# An antibody Fv against an arginine-rich loop of a Bacteroidota thioesterase

The most distinctive residue at this site is the middle arginine of three in a loop near the C terminus of the target, a thioesterase from Bacteroidota.

Target sequence: MVKYVNKIRVRYNETDKMGIVYHGNYAVYFEASRLEMLRSRGLSYREMEEMGVMLPVAELKVKYIKSAYYDDVLDVEVTLRQKPSVRVLFDYSITNQNGELVATGSVTLACVDAVTRRPCRAPEYFLKCFPEFE

Starting Fv: VH: EVKLQESGGGLVQPGGSMKLSCVASGFTFSEYYMSWVRQSPEKGLEWVAEIGTPFFNYATHYAESVKGKFIISRDDSKSRLYLQMNSLRAEDTGIYYCVLLSEEDPDFDYWGQGTSVTVSS VL: DIQLTQSPAFMAASPGEKVTITCSVSSSIKTDKLHWYQQKSETSPKPWIYGTSNLASGVPVRFSGSGSGTSYSLTISSMEAEDAATYYCQQTYTVEITFGGGTKLEIK

This is the structural model for those sequences.
Amino acid sequence: MVKYVNKIRVRYNETDKMGIVYHGNYAVYFEASRLEMLRSRGLSYREMEEMGVMLPVAELKVKYIKSAYYDDVLDVEVTLRQKPSVRVLFDYSITNQNGELVATGSVTLACVDAVTRRPCRAPEYFLKCFPEFE
Amino acid sequence: EVKLQESGGGLVQPGGSMKLSCVASGFTFSEYYMSWVRQSPEKGLEWVAEIGTPFFNYATHYAESVKGKFIISRDDSKSRLYLQMNSLRAEDTGIYYCVLLSEEDPDFDYWGQGTSVTVSS
Amino acid sequence: DIQLTQSPAFMAASPGEKVTITCSVSSSIKTDKLHWYQQKSETSPKPWIYGTSNLASGVPVRFSGSGSGTSYSLTISSMEAEDAATYYCQQTYTVEITFGGGTKLEIK
């Protein structure tokens, strides 16, 4: 497995009337953090689409454990669970500045050929960015 | 164990119609693209049509040679794949295979035994 | 659409001989979209090599695949009697899937 930590500071417009991060924003935090993990390996969604692969979300799970508030600093730990194939599996663990667990989750992405729109395997150029699996 | 069993082939006159059926078992049928591939001595292997899953809105694609003549369909509740063949011609003669072609997992690339279609006057 | 031309259409090889079968593609494709099937008499085709060079389950290591762009090949390092079959290349790069015409390989 491969891990990456993205730091996100909670903005005022991300909180609801209760002063708590709106539940939908955890999906945004997950997406932002996996994109940063990919960029840290020299890979972007735009480049993958230009090379013929799309990564639509097939499944999103979130477990809300503890509220996060405006100006909290969240450590979003992204784990690439296993070698990508026809699916890319991400697990997430979010802790606040005090080390407290805020949320966990998972995202399953499907690899899809952009031209044929058929399911496909993760391409070699993606796999080469994660040599820990080979 | 994955099994694909075709039926519905036989002899048909030019201009006639025929419907092929394939019964699938041993896997979750609705999760996989299904295809028809035919084989003849003259043309060898020829991909005919495919039909996608609910995730892909049951998208269909056809070889240019059969577009407008053949209709692929599926019934996921019965794990069945169909091929309605219309306006049949001699060049449509061959063995028709029900196929699970999986770029996702090559261990799930399965072919049935085939059903023979003969278009002859 | 993309046309695949296999060469030779026929060949025979003695046990132990190196065999090379080629597949020429009418325009450049990606290597992960070129595949090989083996078909023996009175059976349906079986996946043999996928993504140019990856052996399907149960395929002997004497088989290998290579190529890029418009030129691909299947190689048997040392021919055995059980390798006698017809071999087809296939491309899945475009929406319309196409196959080569096949290479019938016999044992001498």

Every structure and binding outcome here comes from a model, and none is measured. Numbering runs sequentially along each chain. Antibody residues carry VH or VL, and unlabelled residues are the target's.

That arginine is Arg118. At the start it forms a salt bridge with VH Glu50, lies against VH Tyr33 and VL Ile97, and hydrogen bonds to the backbone of VL Thr94 and VL Val95. Each design is built on the incumbent, the best so far, and compared with it.

## CDR-H3 and the flanks of Arg118

Swapping VH aspartate 105 to asparagine leaves predicted binding about the same. Both side chains only graze Arg121, so the charge seems to contribute little in this pose. The starting Fv remains the incumbent.

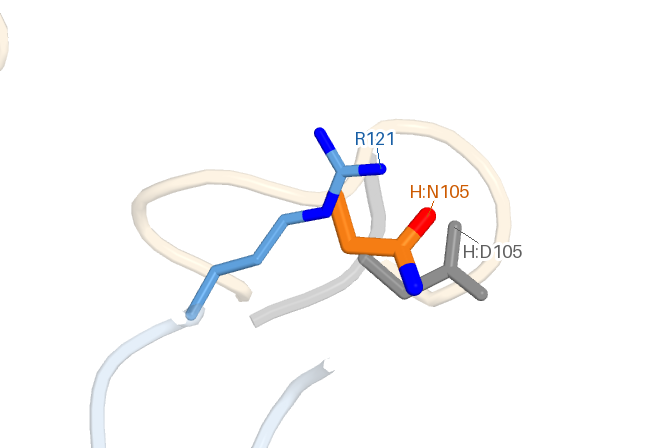
VH aspartate 105 to asparagine near Arg121, with the old binder overlaid on the new pose, the old side chain gray, the new one orange and the target blue. These views use one predicted model apiece and draw its polar contacts as dashes; some don't hold up in repeat predictions, and the text doesn't count them.

Changing VH phenylalanine 56 to isoleucine along with VL isoleucine 97 to phenylalanine brings a large predicted loss. The originals rest against Val112 and Arg118 respectively, and the model cannot place the variant reliably. Either change of hydrophobic shape could be responsible, and neither is kept.

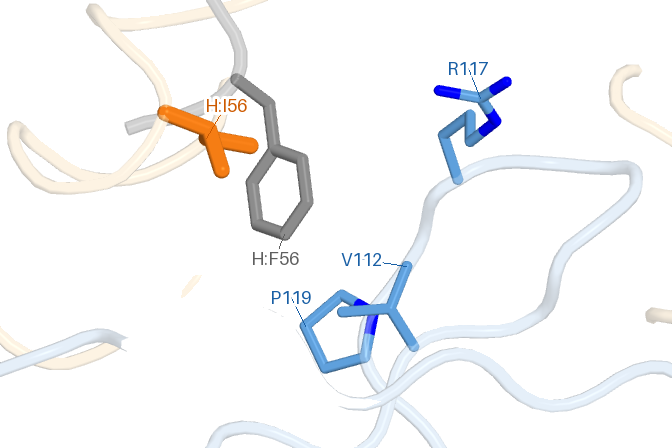
VH phenylalanine 56 to isoleucine, with Val112, Arg117 and Pro119.

With VH glutamate 104 to isoleucine and VL threonine 92 to valine, the model sees no real change. VH position 104 trades a backbone hydrogen bond to Arg121 for nonpolar contact with Val86, perhaps an even exchange. VL position 92 still just brushes Thr116 and Arg118. The incumbent stays.

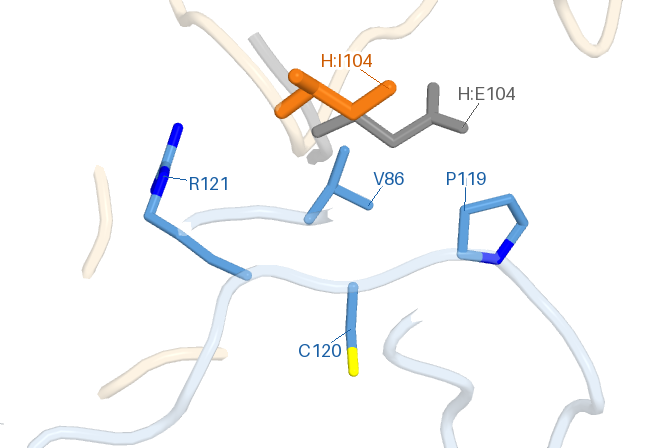
VH glutamate 104 to isoleucine, with Val86, Pro119, Cys120 and Arg121.

## The charged edges at Asp113 and Arg121

VL lysine 33 to histidine is predicted to impair binding. The lysine forms a salt bridge with Asp113, which a shorter, mostly neutral histidine would struggle to replace. That is an inference, since the new pose is uncertain.

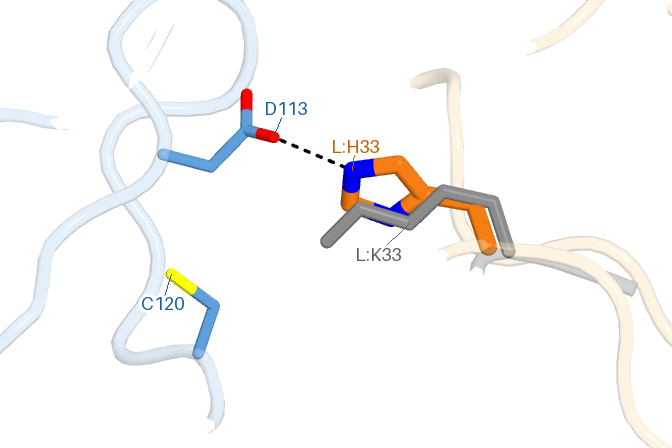
VL lysine 33 to histidine, with Asp113 and Cys120.

Pairing VH glutamate 104 to arginine with VL isoleucine 97 to phenylalanine is predicted to destabilize the complex, and no dependable pose emerges. A positive charge near Arg121 could be repelled, or the ring could crowd Arg118. Both designs containing VL Phe97 lose, but neither tests it alone.

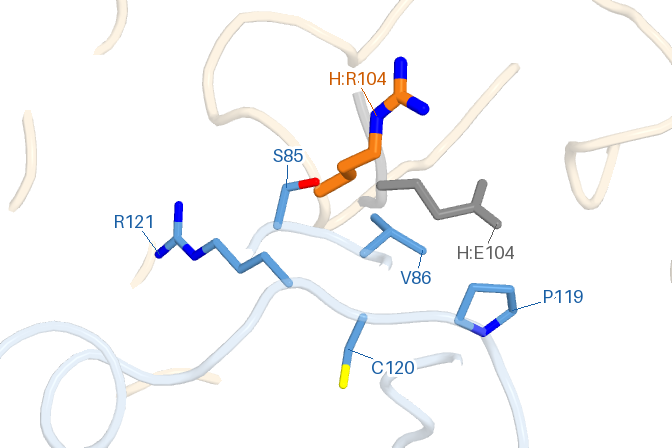
VH glutamate 104 to arginine, with Ser85, Val86, Pro119, Cys120 and Arg121.

VL lysine 33 to aspartate makes the Fv less likely to bind, by the model. The pose is again unresolved, but an acid now replaces the partner of Asp113. Together with the histidine result, this suggests a need for a long, positive side chain, and the lysine stays.

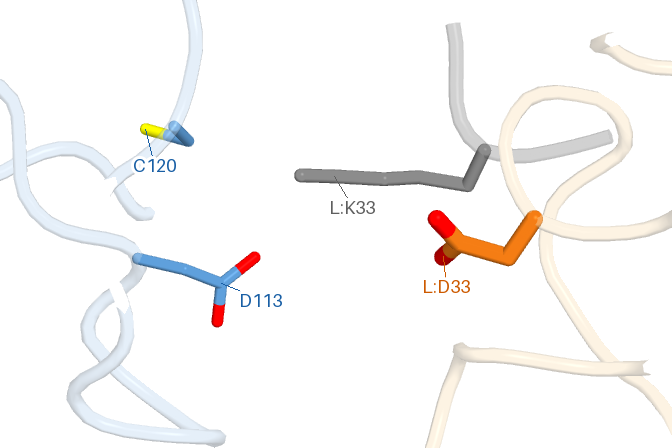
VL lysine 33 to aspartate, with Asp113 and Cys120.

## Around Thr116 to Pro119

VH tyrosine 33 to phenylalanine is predicted to improve binding and becomes the incumbent. The ring keeps its contacts with Arg118 and Pro119 but gives up a hydrogen bond to the Arg117 backbone. That loss does not explain a gain. Possibly the hydroxyl costs more to bury than its bond repays.

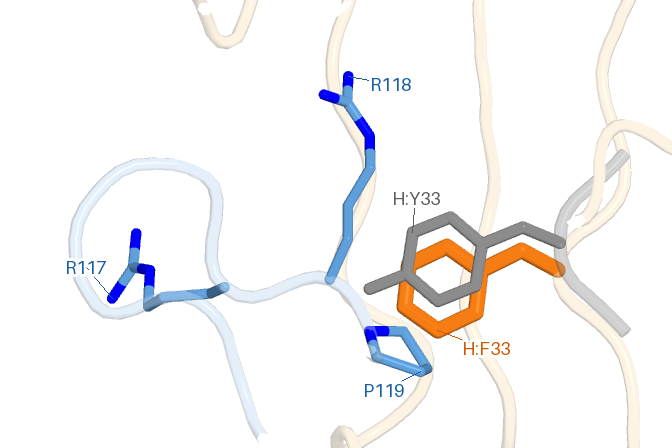
VH tyrosine 33 to phenylalanine, with Arg117, Arg118 and Pro119.

Combining VH glutamate 103 to arginine with VL threonine 94 to aspartate is predicted to impair binding severely. The glutamate sits at the fringe of Pro119 and Arg121, while the threonine's backbone bonds to Arg118. With no trustworthy new pose, charge repulsion and a disturbed CDR-L3 are both plausible.

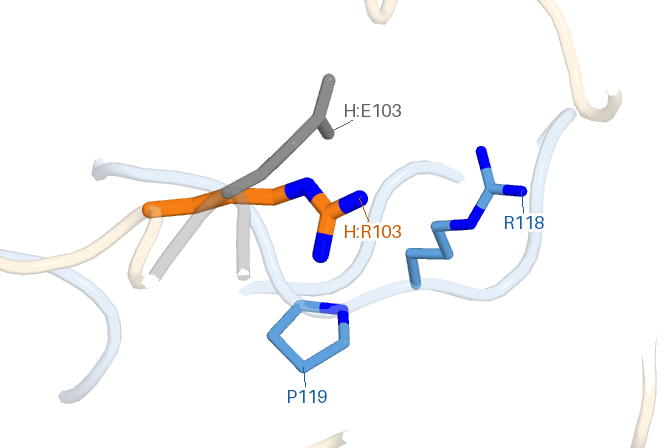
VH glutamate 103 to arginine, with Arg118 and Pro119.

VL valine 95 to tryptophan also gives a large predicted loss. The backbone hydrogen bond to Arg118 survives, but the contact with Thr116 disappears. The indole is probably too bulky to settle where valine does.

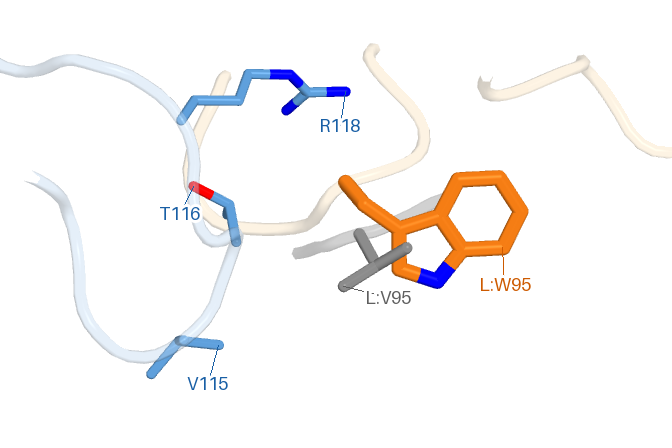
VL valine 95 to tryptophan, with Val115, Thr116 and Arg118.

## The CDR-H2 rings and their hydrophobic partners

Swapping VH phenylalanine 56 to tyrosine and VH proline 106 to tyrosine is roughly neutral in the model, so the incumbent holds. In the incumbent, VH Phe56 lies against Val112, Arg117 and Pro119, and tyrosine keeps all three. VH Tyr106 finds no lasting partner, but the proline only skims Arg121 anyway.

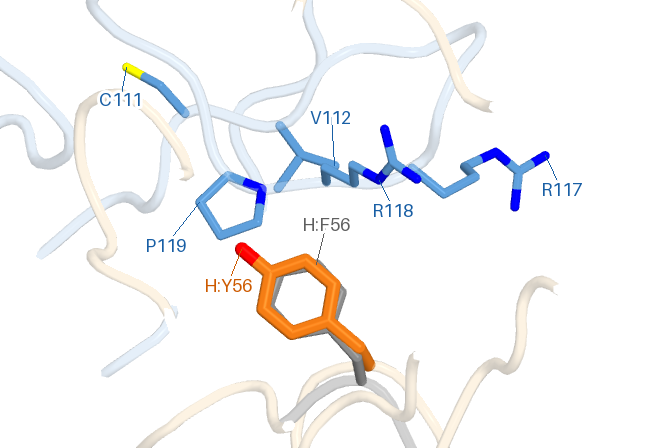
VH phenylalanine 56 to tyrosine, with Cys111, Val112, Arg117, Arg118 and Pro119.

A predicted loss follows from VH phenylalanine 55 to serine plus VL threonine 94 to glutamine. The ring covers Pro56, Val57 and Ala58, whereas serine makes no persistent contact. VL Gln94 retains the backbone bond to Arg118, so the uncovered patch is the likelier cause, though the swaps are not separated.

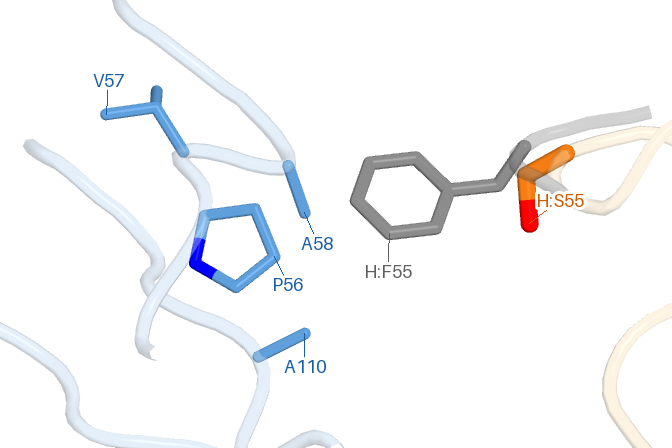
VH phenylalanine 55 to serine, with Pro56, Val57, Ala58 and Ala110.

VH phenylalanine 56 to tryptophan, together with VH glutamate 104 to methionine, is predicted to destabilize the complex. The tryptophan still meets Val112 and Arg117, and the methionine still meets Val86, but both lose their predecessors' contact with Pro119. Poorer coverage of that proline may be the cost.

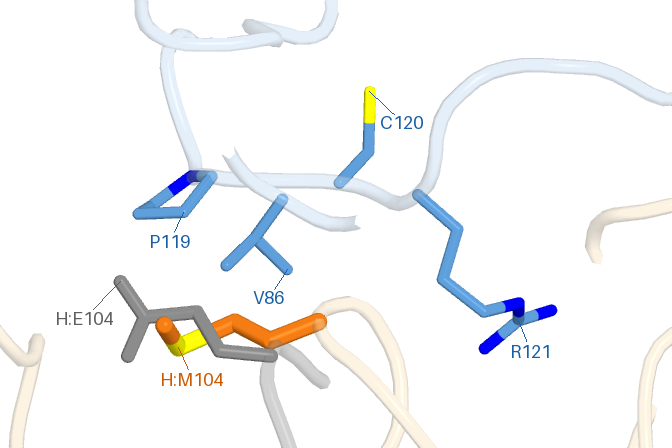
VH glutamate 104 to methionine, with Val86, Pro119, Cys120 and Arg121.

## CDR-H3 and CDR-L3 at the loop

VH proline 106 to glutamine with VL tyrosine 93 to asparagine yields a predicted gain, and both pass into the new incumbent. Where proline hardly reaches Arg121, glutamine lies along Arg118 and hydrogen bonds to Thr116 and the Pro119 backbone. Its long, neutral amide suits these polar groups. VL position 93 stays marginal, now brushing Val115 as well as Thr116. The contacts point to the glutamine, but no design isolates it.

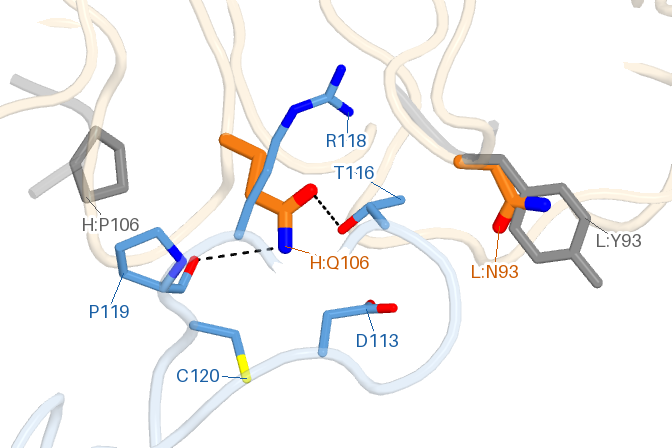
VH proline 106 to glutamine and VL tyrosine 93 to asparagine, with the old binder overlaid on the new pose, beside Asp113, Thr116, Arg118, Pro119 and Cys120.

The model rates VL valine 95 to asparagine as less likely to bind. The backbone bond to Arg118 persists, and elsewhere VH Glu31 gains a salt bridge to Arg87 while VL Tyr50 meets Arg121. These contacts do not account for the loss. Given the tryptophan result, a compact, nonpolar residue may simply fit best.

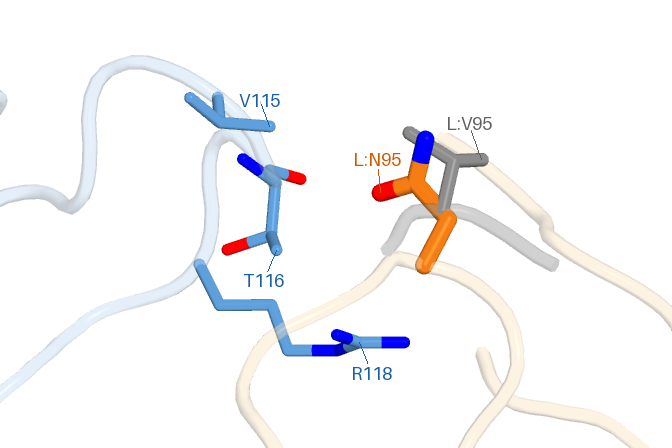
VL valine 95 to asparagine, with Val115, Thr116 and Arg118.

## The Pro56 patch and the bases of the CDR3 loops

Changing VH phenylalanine 55 to leucine and VH glutamine 106 to glycine is predicted to impair binding. The ring by now spans Pro56, Val57, Ala58 and Ala110, of which leucine reaches only Ala58. Glycine forfeits all the glutamine's contacts. The VH Glu31 and VL Tyr50 contacts appear again, evidently without compensating.

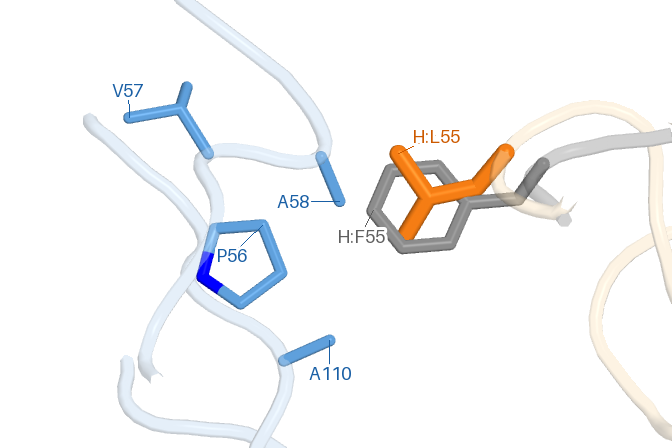
VH phenylalanine 55 to leucine, with Pro56, Val57, Ala58 and Ala110.

VH phenylalanine 55 to methionine plus VL isoleucine 97 to aspartate is predicted to destabilize the complex sharply. Methionine covers most of the patch but misses Val57. The aspartate replaces nonpolar contact with a salt bridge to Arg118, while the VL Thr94 backbone bond to that arginine vanishes. Adding an acid may disrupt an arginine already paired with VH Glu50, though the methionine could share the blame.

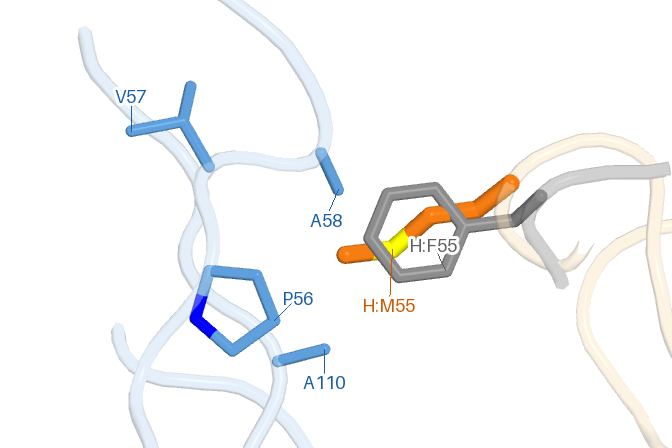
VH phenylalanine 55 to methionine, with Pro56, Val57, Ala58 and Ala110.

With VH aspartate 107 to leucine and VL glutamate 96 to glutamine, the Fv is more likely to bind, by the model, and both swaps are kept. Neither position holds a contact with the target before or after, but VH Glu104 gains a salt bridge to Arg121. The effect is presumably indirect, perhaps through loop shape, and cannot be assigned to either swap.

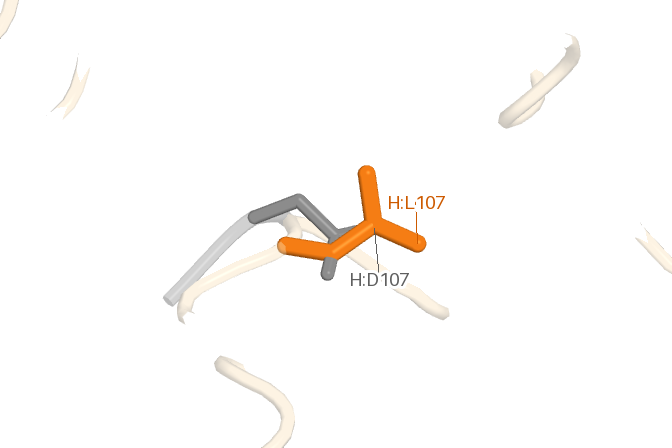
VH aspartate 107 to leucine, with no target residue near enough to draw.

## What the target wants

That design is the overall best, carrying VH Phe33, VH Gln106, VH Leu107, VL Asn93 and VL Gln96. It shows a large predicted gain over the start, with moderate confidence in the modelled interface.

Final Fv: VH: EVKLQESGGGLVQPGGSMKLSCVASGFTFSEYFMSWVRQSPEKGLEWVAEIGTPFFNYATHYAESVKGKFIISRDDSKSRLYLQMNSLRAEDTGIYYCVLLSEEDQLFDYWGQGTSVTVSS VL: DIQLTQSPAFMAASPGEKVTITCSVSSSIKTDKLHWYQQKSETSPKPWIYGTSNLASGVPVRFSGSGSGTSYSLTISSMEAEDAATYYCQQTNTVQITFGGGTKLEIK

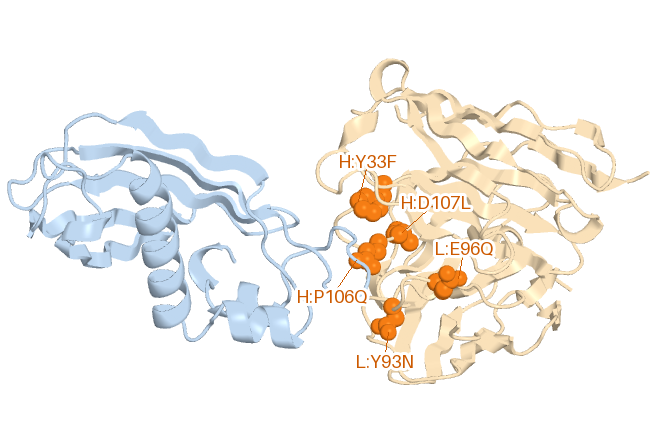
The whole final complex, with the target pale blue, the Fv pale orange and side chains that differ from the start as orange spheres.

The predictions favor enclosing Arg118 with one acid, VH Glu50, nonpolar contacts from VH Phe33, VH Leu101 and VL Ile97, and backbone bonds from VL Thr94 and VL Val95. Glutamine at VH 106 appears to complete the enclosure while bonding to the Pro119 backbone.

On the hydrophobic surfaces, they favor phenylalanine at VH 55 over Pro56 to Ala58 and Ala110, and phenylalanine or tyrosine at VH 56 against Val112 and Pro119. At the edges, VL Lys33 should stay opposite Asp113. In the final model VH Glu103 pairs with Arg87, and VH Glu104 and VH Asp105 with Arg121, although those two positions each tolerate a neutral residue in earlier designs.

The predictions argue against histidine or aspartate at VL 33 and tryptophan or asparagine at VL 95. On the weaker evidence of paired swaps, they also discourage arginines in CDR-H3, nonaromatic residues at VH 55 or VH 56, tryptophan at VH 56, and a ring or an acid at VL 97.